# An antibody Fv against a Bacillales DNA-entry nuclease

The target is DNA-entry nuclease from Bacillales, possibly one domain of it.

Target sequence: MAGCMVEDRYPRITFDSLKRMKFHPSFHPNQGKTYTTEELEYLCRFYEFDHMRSIALALGRTEATVASKVDLLRQEGMFEYYKRSWNRKFESWKG

Starting Fv, with VH and VL each numbered sequentially: VH: QVQLQESGPGLVAPSQSLSITCTVSGFSYTIYPVNWVRQPPGKGLEWLGMIHYDGKKYYNSALKSRLSISKDNSKSQVFLKMNSLHTDDTARYYCARIRGSGFDYWGQGTTVTVSS VL: DIVLTQSPASLSASVGETVTITCRASGNIGDDLAWYQQKQGKSPQLLVYYADKLEDGVPSRFSGSGSGTQYSLKINSLQPDDFGSYYCQHNYGFQTTFGGGTKLEIK

Structure prediction before any mutation:
């Protein structure tokens, strides 16, 4: 009985009322960190095509945080800038 | 209100280095890259380079060997350094914010004269 | 690097006239093009972005058009405040360049 007081090593996966994954340290290691340029480009390139959870896991941030970032980028007129930046990189690489 | 303000040395001797500071305020500079542009007297605009919040940067390919752009995010400042100055580097130097495909806010510019 | 060739280099026109300035790119720039007005002694002011989108606060008598390698800025019904220099600019790829400018003078 006494020897069973071992703490859980890993938090449980939980979801909010919209069925989005809540913060989990194993899945969201970048939560709260400022986005890099490449992360903004990835987000804006794929947000309209891929599942929110897949994008959020790839970025290491919660789905709620990712959705809020896209809303900000659209409000500020920078969503298209980063979305098009991937195309500019790809075409520059090809020469 | 969005503001960018340049501060530079005014007069610099040839072969020396130029350092200019751009102080930014009134916008979320974590998502807006800052650009450097110059204009020689009576001439057109020339882009020098750009820096993102995370420090990723790009330079005018013709000037790249002489340019260095850096930033101090804690002070909301962006820096331009240009080495090996010539008299042809005499210009008004601007910092500007890119939004979409264009520069929507510009500083007033600072004039740098390269002369002995 | 992509070069922007702007024409004409200078233009004289009267108040009330309609003028068109052109900008030709040496390669496709994907509509990543902007237009600026610059008054003597002042910073440039953005007029048009993404080739045809009017910046907030710019009068509707200004319009941008074009695609691929050929772009135009049109100014309908010129006003006294419209005289100055005009520049096109692209930010395609990892380079940004400006056109050579067009000086618009009162006739």
């Amino acid at each position: 009985m006494a020897g069973c007081m071992v703490e859980d090593r890993y938090p449980r996966i939980t979801f909010d009322s919209l069925k989005r994954m809540k913060f989990h340290p194993s899945f969201h290691p970048n939560q709260g960190k400022t986005y890099t340029t490449e992360e903004l480009e990835y987000l804006c390139r794929f947000y309209e095509f891929d599942h929110m959870r897949s994008i959020a896991l790839a970025l290491g941030r919660t789905e709620a945080t990712v959705a809020s970032k896209v809303d900000l980028l659209r409000q500020e007129g920078m969503f298209e800038y980063y979305k098009r930046s991937w195309n500019r990189k790809f075409e520059s690489w090809k020469g | 209100q969005v503001q960018l303000q340049e501060s530079g040395p005014g007069l610099v001797a040839p072969s020396q280095s130029l350092s200019i500071t751009c102080t930014v305020s009134g916008f979320s500079y974590t998502i807006y890259p800052v650009n450097w542009v110059r204009q020689p007297p009576g001439k057109g605009l020339e882009w020098l380079g750009m820096i993102h919040y995370d420090g990723k940067k790009y330079y005018n390919s013709a000037l790249k060997s002489r340019l260095s752009i850096s930033k101090d995010n804690s002070k909301s400042q962006v820096f331009l350094k240009m080495n090996s100055l010539h008299t042809d580097d005499t210009a008004r130097y601007y910092c500007a914010r890119i939004r979409g495909s264009g520069f929507d806010y510009w500083g007033q510019g600072t004039t740098v004269t390269v002369s002995s | 690097d992509i070069v922007l060739t702007q024409s004409p280099a200078s233009l004289s026109a009267s108040v009330g006239e309609t003028v068109t300035i052109t900008c030709r790119a040496s390669g496709n720039i994907g509509d990543d093009l902007a237009w600026y007005q610059q008054k003597q002694g002042k910073s440039p002011q953005l007029l048009v972005y993404y080739a045809d989108k009017l910046e907030d606060g710019v009068p509707s008598r200004f319009s941008g058009s074009g695609s691929g390698t050929q772009y135009s800025l049109k100014i309908n019904s010129l006003q006294p405040d419209d005289f100055g220099s005009y520049y096109c600019q692209h930010n395609y790829g990892f380079q940004t360049t400006f056109g050579g400018g067009t000086k618009l003078e009162i006739k």

Nothing here has been tested at the bench: all structures and effects on binding are model predictions.

## Round 1: VH G to P at position 100, VL F to L at position 94

The starting Fv is the initial reference. Its VH G100, in CDR-H3, grazes target G77, M78 and Y81, while VL F94 packs against target K89 and S92. They become proline and leucine.

Predicted affinity decreases sharply, and the model cannot place the variant reliably. Proline removes a backbone NH and restricts the loop, and leucine offers less surface than phenylalanine. Either could be responsible.

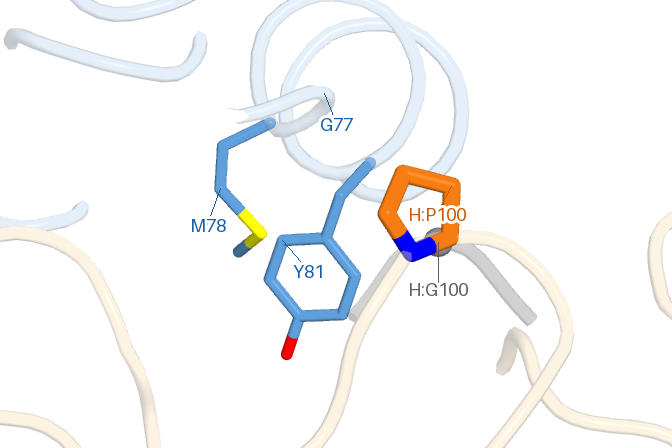
VH G to P at position 100 beside target G77, M78 and Y81, with the old side chain gray, the new one orange and target residues blue. The close-ups each come from a single predicted structure, whose polar contacts are dashed; only those that persist from model to model count as bonds in the text.

## Round 2: VH P to I at position 33 and R to T at position 99

Isoleucine replaces VH P33, which rests against target Y81. Threonine replaces VH R99, which lies on target M78 and hydrogen-bonds to the backbone of E76.

The result is a large decrease in predicted affinity. VH I33 touches target M78, Y81 and Y82, while VH T99 keeps only the M78 contact. Nearby, VH I31 loses a backbone hydrogen bond to target Y82, and VH Y32 loses one to the backbone of E76. Extra packing apparently cannot make up for disturbed hydrogen bonding around CDR-H1.

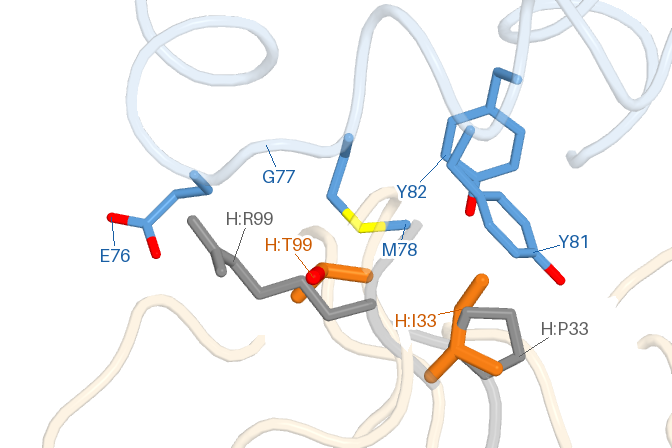
VH R to T at position 99 and P to I at position 33, with target E76, G77, M78, Y81 and Y82.

## Round 3: VH Y to H at position 32, VL D to S at position 31 and Y to L at position 92

VH Y32 packs on target E76 and M78 and hydrogen-bonds to both the side chain and backbone of E76. VL D31 skims target R84, and VL Y92 lies against target R88 and E91, bonding to the latter. They become histidine, serine and leucine, respectively.

Predicted affinity decreases greatly, with no dependable pose. Two tyrosine hydroxyls and a negative charge near target R84 disappear together, so no single edit can be blamed.

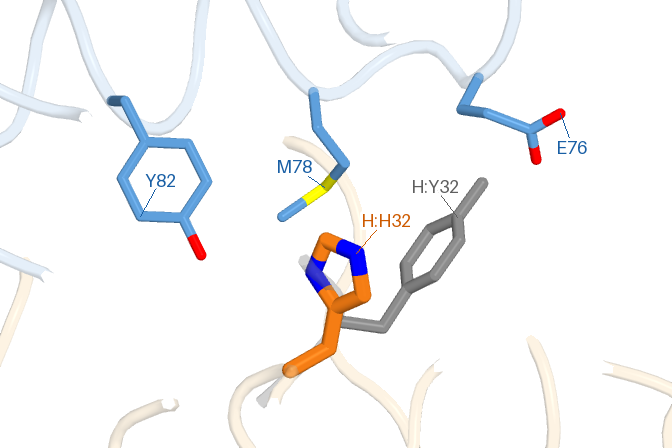
VH Y to H at position 32, overlaid on the reference pose, with target E76, M78 and Y82.

## Round 4: VH D to W at position 54 and I to A at position 98, VL Y to Q at position 50

Tryptophan replaces VH D54, which sits against target T36 and T37 and hydrogen-bonds to the side chain and backbone of T37. Alanine replaces VH I98, a neighbor of target Y81. Glutamine replaces VL Y50, which packs on target E80 and R84 and bonds to the Y81 backbone.

Predicted affinity decreases steeply, and the Fv docks differently. VH W54 now meets target E38, E39, Y42, A58 and L59, VH A98 has no lasting contact, and VL Q50 brushes target H51. Altering three anchors probably undoes the original fit.

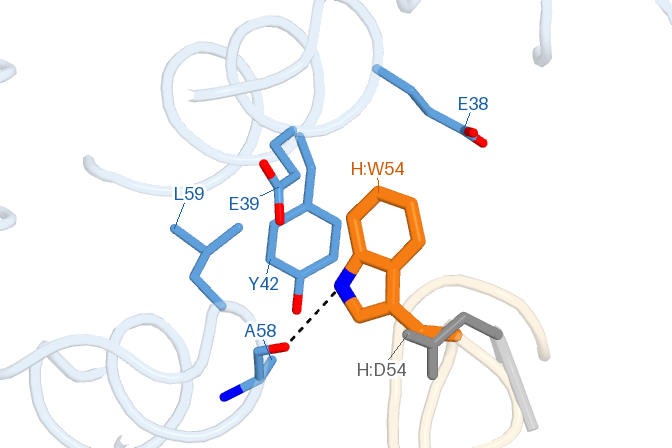
VH D to W at position 54, with the old binder overlaid on the variant's pose, beside target E38, E39, Y42, A58 and L59.

## Round 5: VL Y to K at position 50

VL Y50, with its contacts to target E80, Y81 and R84, changes alone to lysine.

This one edit decreases predicted affinity by a wide margin. The tyrosine's packing and hydrogen bond vanish, leaving a positive charge near target R84, and VL G30 loses its backbone hydrogen bond to that arginine. Lost ring contact and charge repulsion likely both contribute.

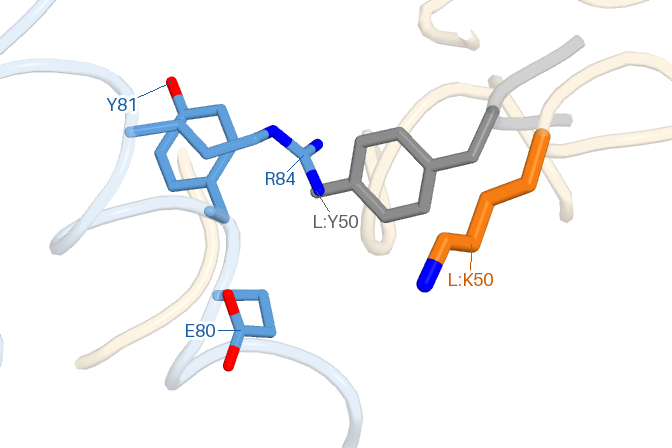
VL Y to K at position 50, with target E80, Y81 and R84.

## Round 6: VH T to E at position 30

VH T30, in CDR-H1, packs against the target's loop residue T34. It becomes glutamate.

Predicted affinity increases, and the variant becomes the reference. VH E30 keeps the T34 contact and forms a salt bridge with target K69. The longer, acidic side chain seems to recruit a new partner without giving up the old one.

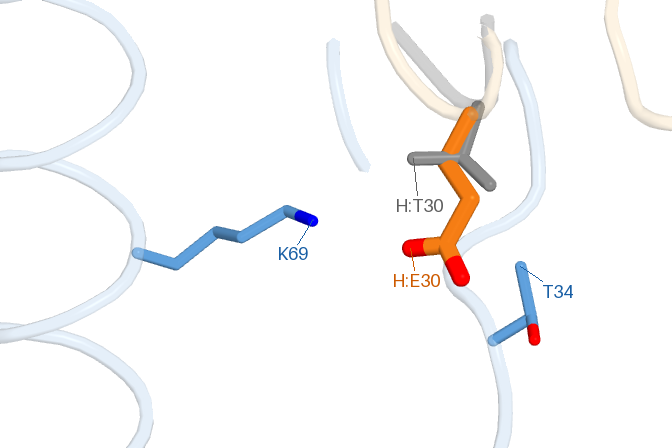
VH T to E at position 30, with target T34 and K69.

## Round 7: VH G to M at position 100

Methionine replaces VH G100, which only lightly touches target G77, M78 and Y81.

Here predicted affinity decreases, so glycine stays. VH M100 packs on target G77, a contact that does not explain the loss. Together with the earlier proline variant, this suggests that the loop may need glycine's small size or backbone freedom.

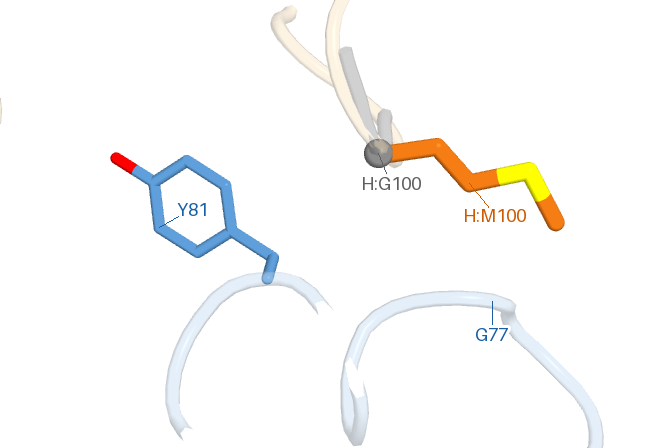
VH G to M at position 100, with target G77 and Y81.

## Round 8: VH D to S at position 54, R to F at position 99 and G to L at position 100

Serine replaces VH D54, the hydrogen-bond partner of target T37. Phenylalanine replaces VH R99, which contacts target E76 and M78, and leucine replaces VH G100 beside target G77.

A large decrease in predicted affinity follows, and no trustworthy pose emerges. Polar contacts may be lost in two loops while CDR-H3 becomes crowded, but these effects cannot be separated.

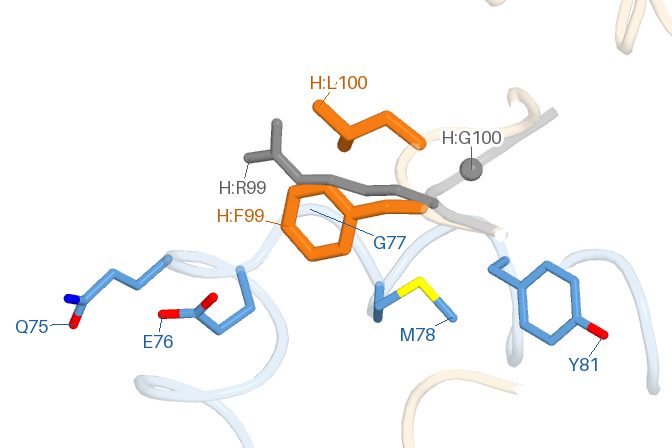
VH R to F at position 99 and G to L at position 100, overlaid on the reference pose, with target Q75, E76, G77, M78 and Y81.

## Round 9: VL D to E at position 32 and G to D at position 93

VL D32 forms salt bridges with target R84 and R88, and VL G93 grazes R88. They become glutamate and aspartate.

Predicted affinity is essentially unchanged, and neither edit is kept. VL E32 preserves both bridges and adds packing on target R84, while VL D93 remains marginal to R88. Placing an acid near an arginine does not guarantee a salt bridge.

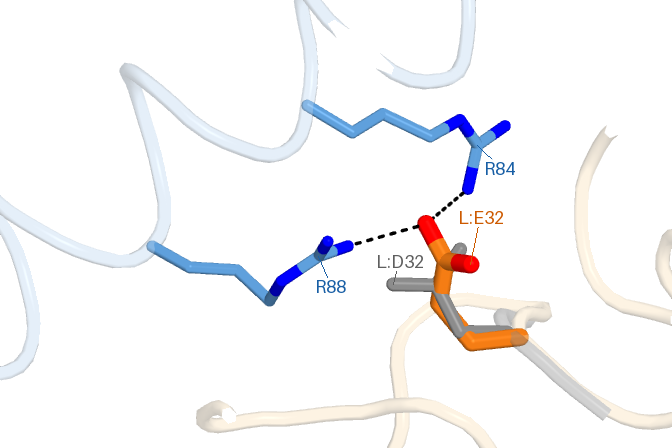
VL D to E at position 32, with target R84 and R88.

## Round 10: VH Y to H at position 32, VL G to D at position 93

Histidine replaces VH Y32, the ring against target E76 and M78. Aspartate replaces VL G93, at the fringe of target R88.

The pair increases predicted affinity and is carried into the reference. VH H32 retains the packing and the bond to the E76 side chain, but neither it nor VH R99 now bonds to that residue's backbone. Meanwhile, VH R97 gains a salt bridge with target E76, VH E30 bonds to the backbone of target Y35, and VH I31 reaches target L72. VL D93 still makes little contact.

The smaller ring may let its neighbors settle closer, although neither edit is tested alone. Histidine is evidently acceptable here, which points suspicion in round 3 toward the VL edits or the combination.

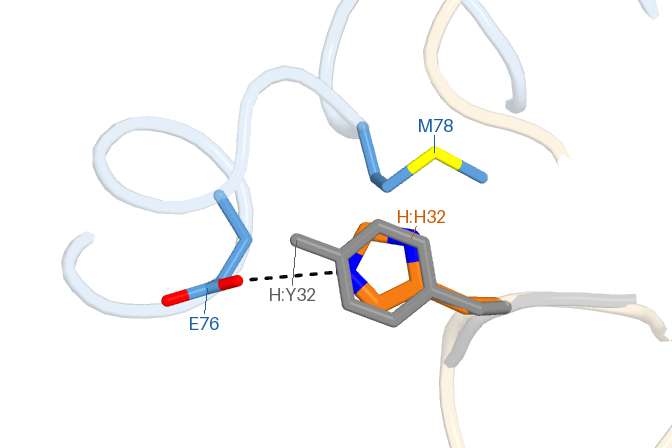
VH Y to H at position 32, with target E76 and M78.

## Round 11: VH P to G at position 33 and H to G at position 52, VL G to L at position 30

VH P33 packs on target Y81 and VH H52 on target T37, and both become glycine. VL G30, whose backbone bonds to target R84, becomes leucine.

Predicted affinity decreases heavily, leaving the binding mode uncertain. The glycines remove contact surface and probably loosen their loops, while leucine could obstruct the backbone's approach to target R84.

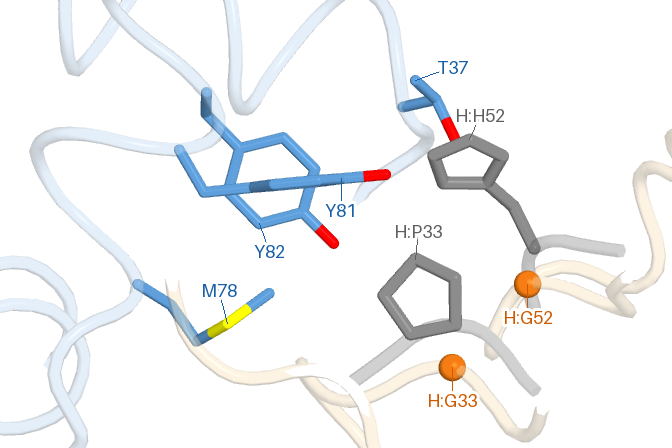
VH P to G at position 33 and H to G at position 52, with target T37, M78, Y81 and Y82.

## Round 12: VL D to E at position 32

VL D32, paired with target R84 and R88, changes to glutamate, this time alone.

Predicted affinity holds about level, and the reference stands. Both salt bridges persist, suggesting that these long, flexible arginines accommodate either length of acid.

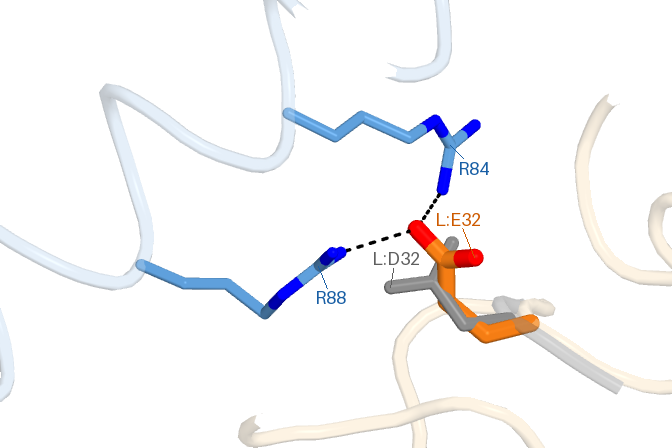
VL D to E at position 32, with target R84 and R88.

## Round 13: VH K to E at position 56 and I to Q at position 98, VL D to E at position 32

VH K56 packs on target T37 and forms a salt bridge with E38, but also lies near the like-charged target K89. It becomes glutamate. Glutamine replaces VH I98 against target Y81, and glutamate replaces VL D32 beside target R84 and R88.

Predicted affinity increases, and all three edits enter the reference. VH E56 keeps the T37 contact and pairs with target K89, though it gives up E38 and sits near the acidic E41. VH Q98 packs on target M78 as well as Y81, VH H52 regains a hydrogen bond to Y81, and VL E32 keeps both bridges. Because the VL edit is neutral alone, the gain probably comes from the charge reversal, the glutamine, or both.

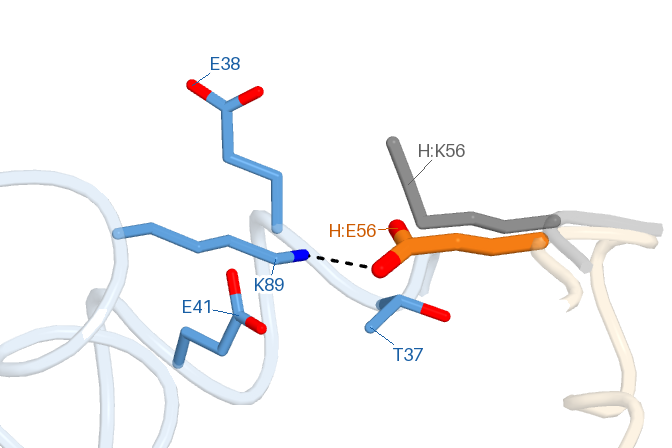
VH K to E at position 56, with target T37, E38, E41 and K89.

## Round 14: VH I to Q at position 31 and D to E at position 54, VL N to S at position 91

Glutamine replaces VH I31, which nestles among target L72, L73, E76 and M78 and bonds through its backbone to Y82. Glutamate replaces VH D54 at target T36 and T37. Serine replaces VL N91, now only glancing off target Y81 and R88.

Together they bring a large decrease in predicted affinity. VH Q31 keeps L72, L73 and the Y82 bond, but trades target E76 and M78 for K69. VH E54 touches only target T36, losing both hydrogen bonds to T37, and VL S91 stays peripheral. A polar group may suit the largely hydrophobic patch poorly, and the longer acid may overshoot T37.

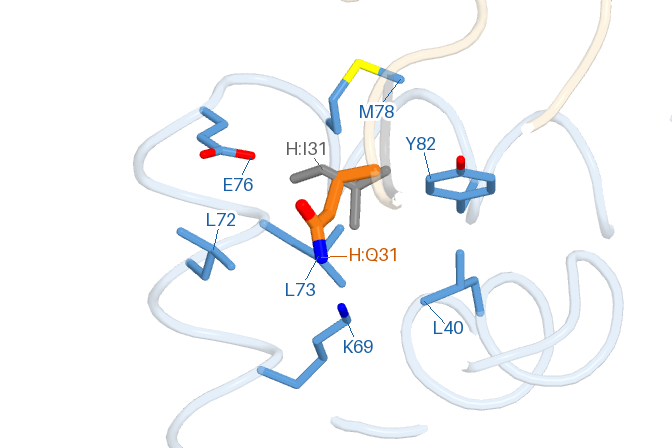
VH I to Q at position 31, with target L40, K69, L72, L73, E76, M78 and Y82.

## Round 15: VH Y to L at position 53 and R to D at position 99, VL Y to F at position 50

Leucine replaces VH Y53 against target T34, and aspartate replaces VH R99, which now packs on target G77. Phenylalanine replaces VL Y50 at target E80, Y81 and R84.

Predicted affinity decreases substantially. VH L53 keeps its contact, but VH D99 merely skirts target E76, G77 and M78. VL F50 loses the Y81 bond and scarcely reaches target R84, whose bond to VL G30 also goes. The tyrosine hydroxyl may hold this region in place, though an acid near target E76 could contribute too.

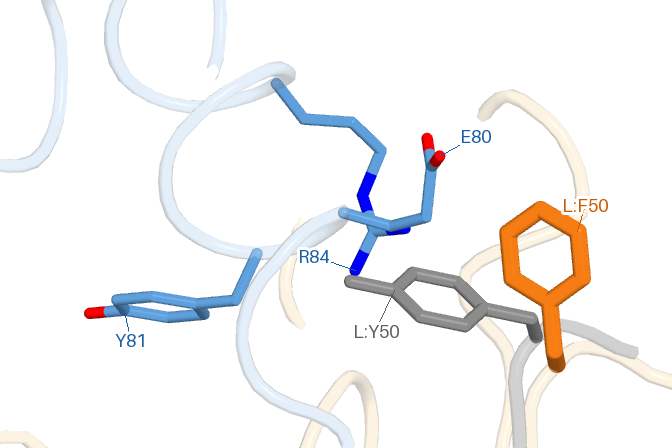
VL Y to F at position 50, with target E80, Y81 and R84.

## The resulting design

The best design is the round 13 reference, with a confidently modelled interface and much higher predicted affinity than the start. In VH it carries T to E at position 30, Y to H at position 32, K to E at position 56 and I to Q at position 98. In VL it carries D to E at position 32 and G to D at position 93.

Final sequence: VH: QVQLQESGPGLVAPSQSLSITCTVSGFSYEIHPVNWVRQPPGKGLEWLGMIHYDGEKYYNSALKSRLSISKDNSKSQVFLKMNSLHTDDTARYYCARQRGSGFDYWGQGTTVTVSS VL: DIVLTQSPASLSASVGETVTITCRASGNIGDELAWYQQKQGKSPQLLVYYADKLEDGVPSRFSGSGSGTQYSLKINSLQPDDFGSYYCQHNYDFQTTFGGGTKLEIK

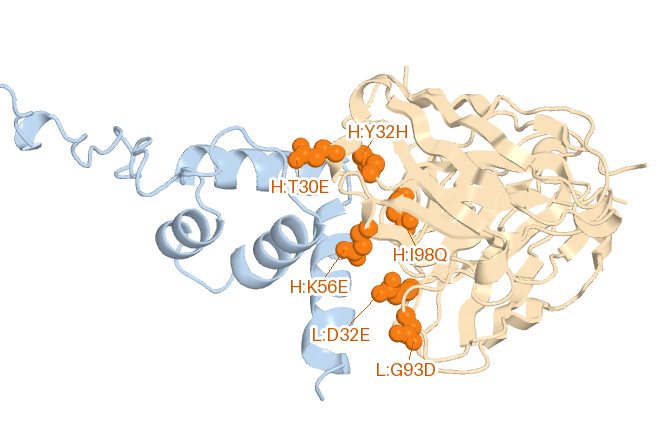
The final complex, with the target pale blue, the binder pale orange and side chains that differ from the start as orange spheres.

## What this target wants from a binder

The predictions favor acids that reach the target's basic residues: glutamate at VH 30 for K69, probably glutamate at VH 56 for K89, and either acid at VL 32 for R84 and R88. At VH 54 they favor the short aspartate that bonds twice to target T37.

Against the target surface from L72 to Y82, the favored arrangement has hydrophobic VH I31, compact P33, and H32, H52 and Q98 combining packing with polar character. VH R97 pairs with target E76, and VH R99 lies on target G77. VL Y50 supplies both a ring and a hydroxyl, while glycines at VH 100 and VL 30 allow backbone hydrogen bonds to target G77 and R84.

The clearest things to avoid are lysine at VL 50, beside target R84, and bulk at VH 100. Replacing VH P33, D54 or R99 also accompanies large predicted losses, though always alongside other edits. Overall, the predictions favor adding a well-placed charge partner while preserving the existing packing and most of the hydrogen bonds.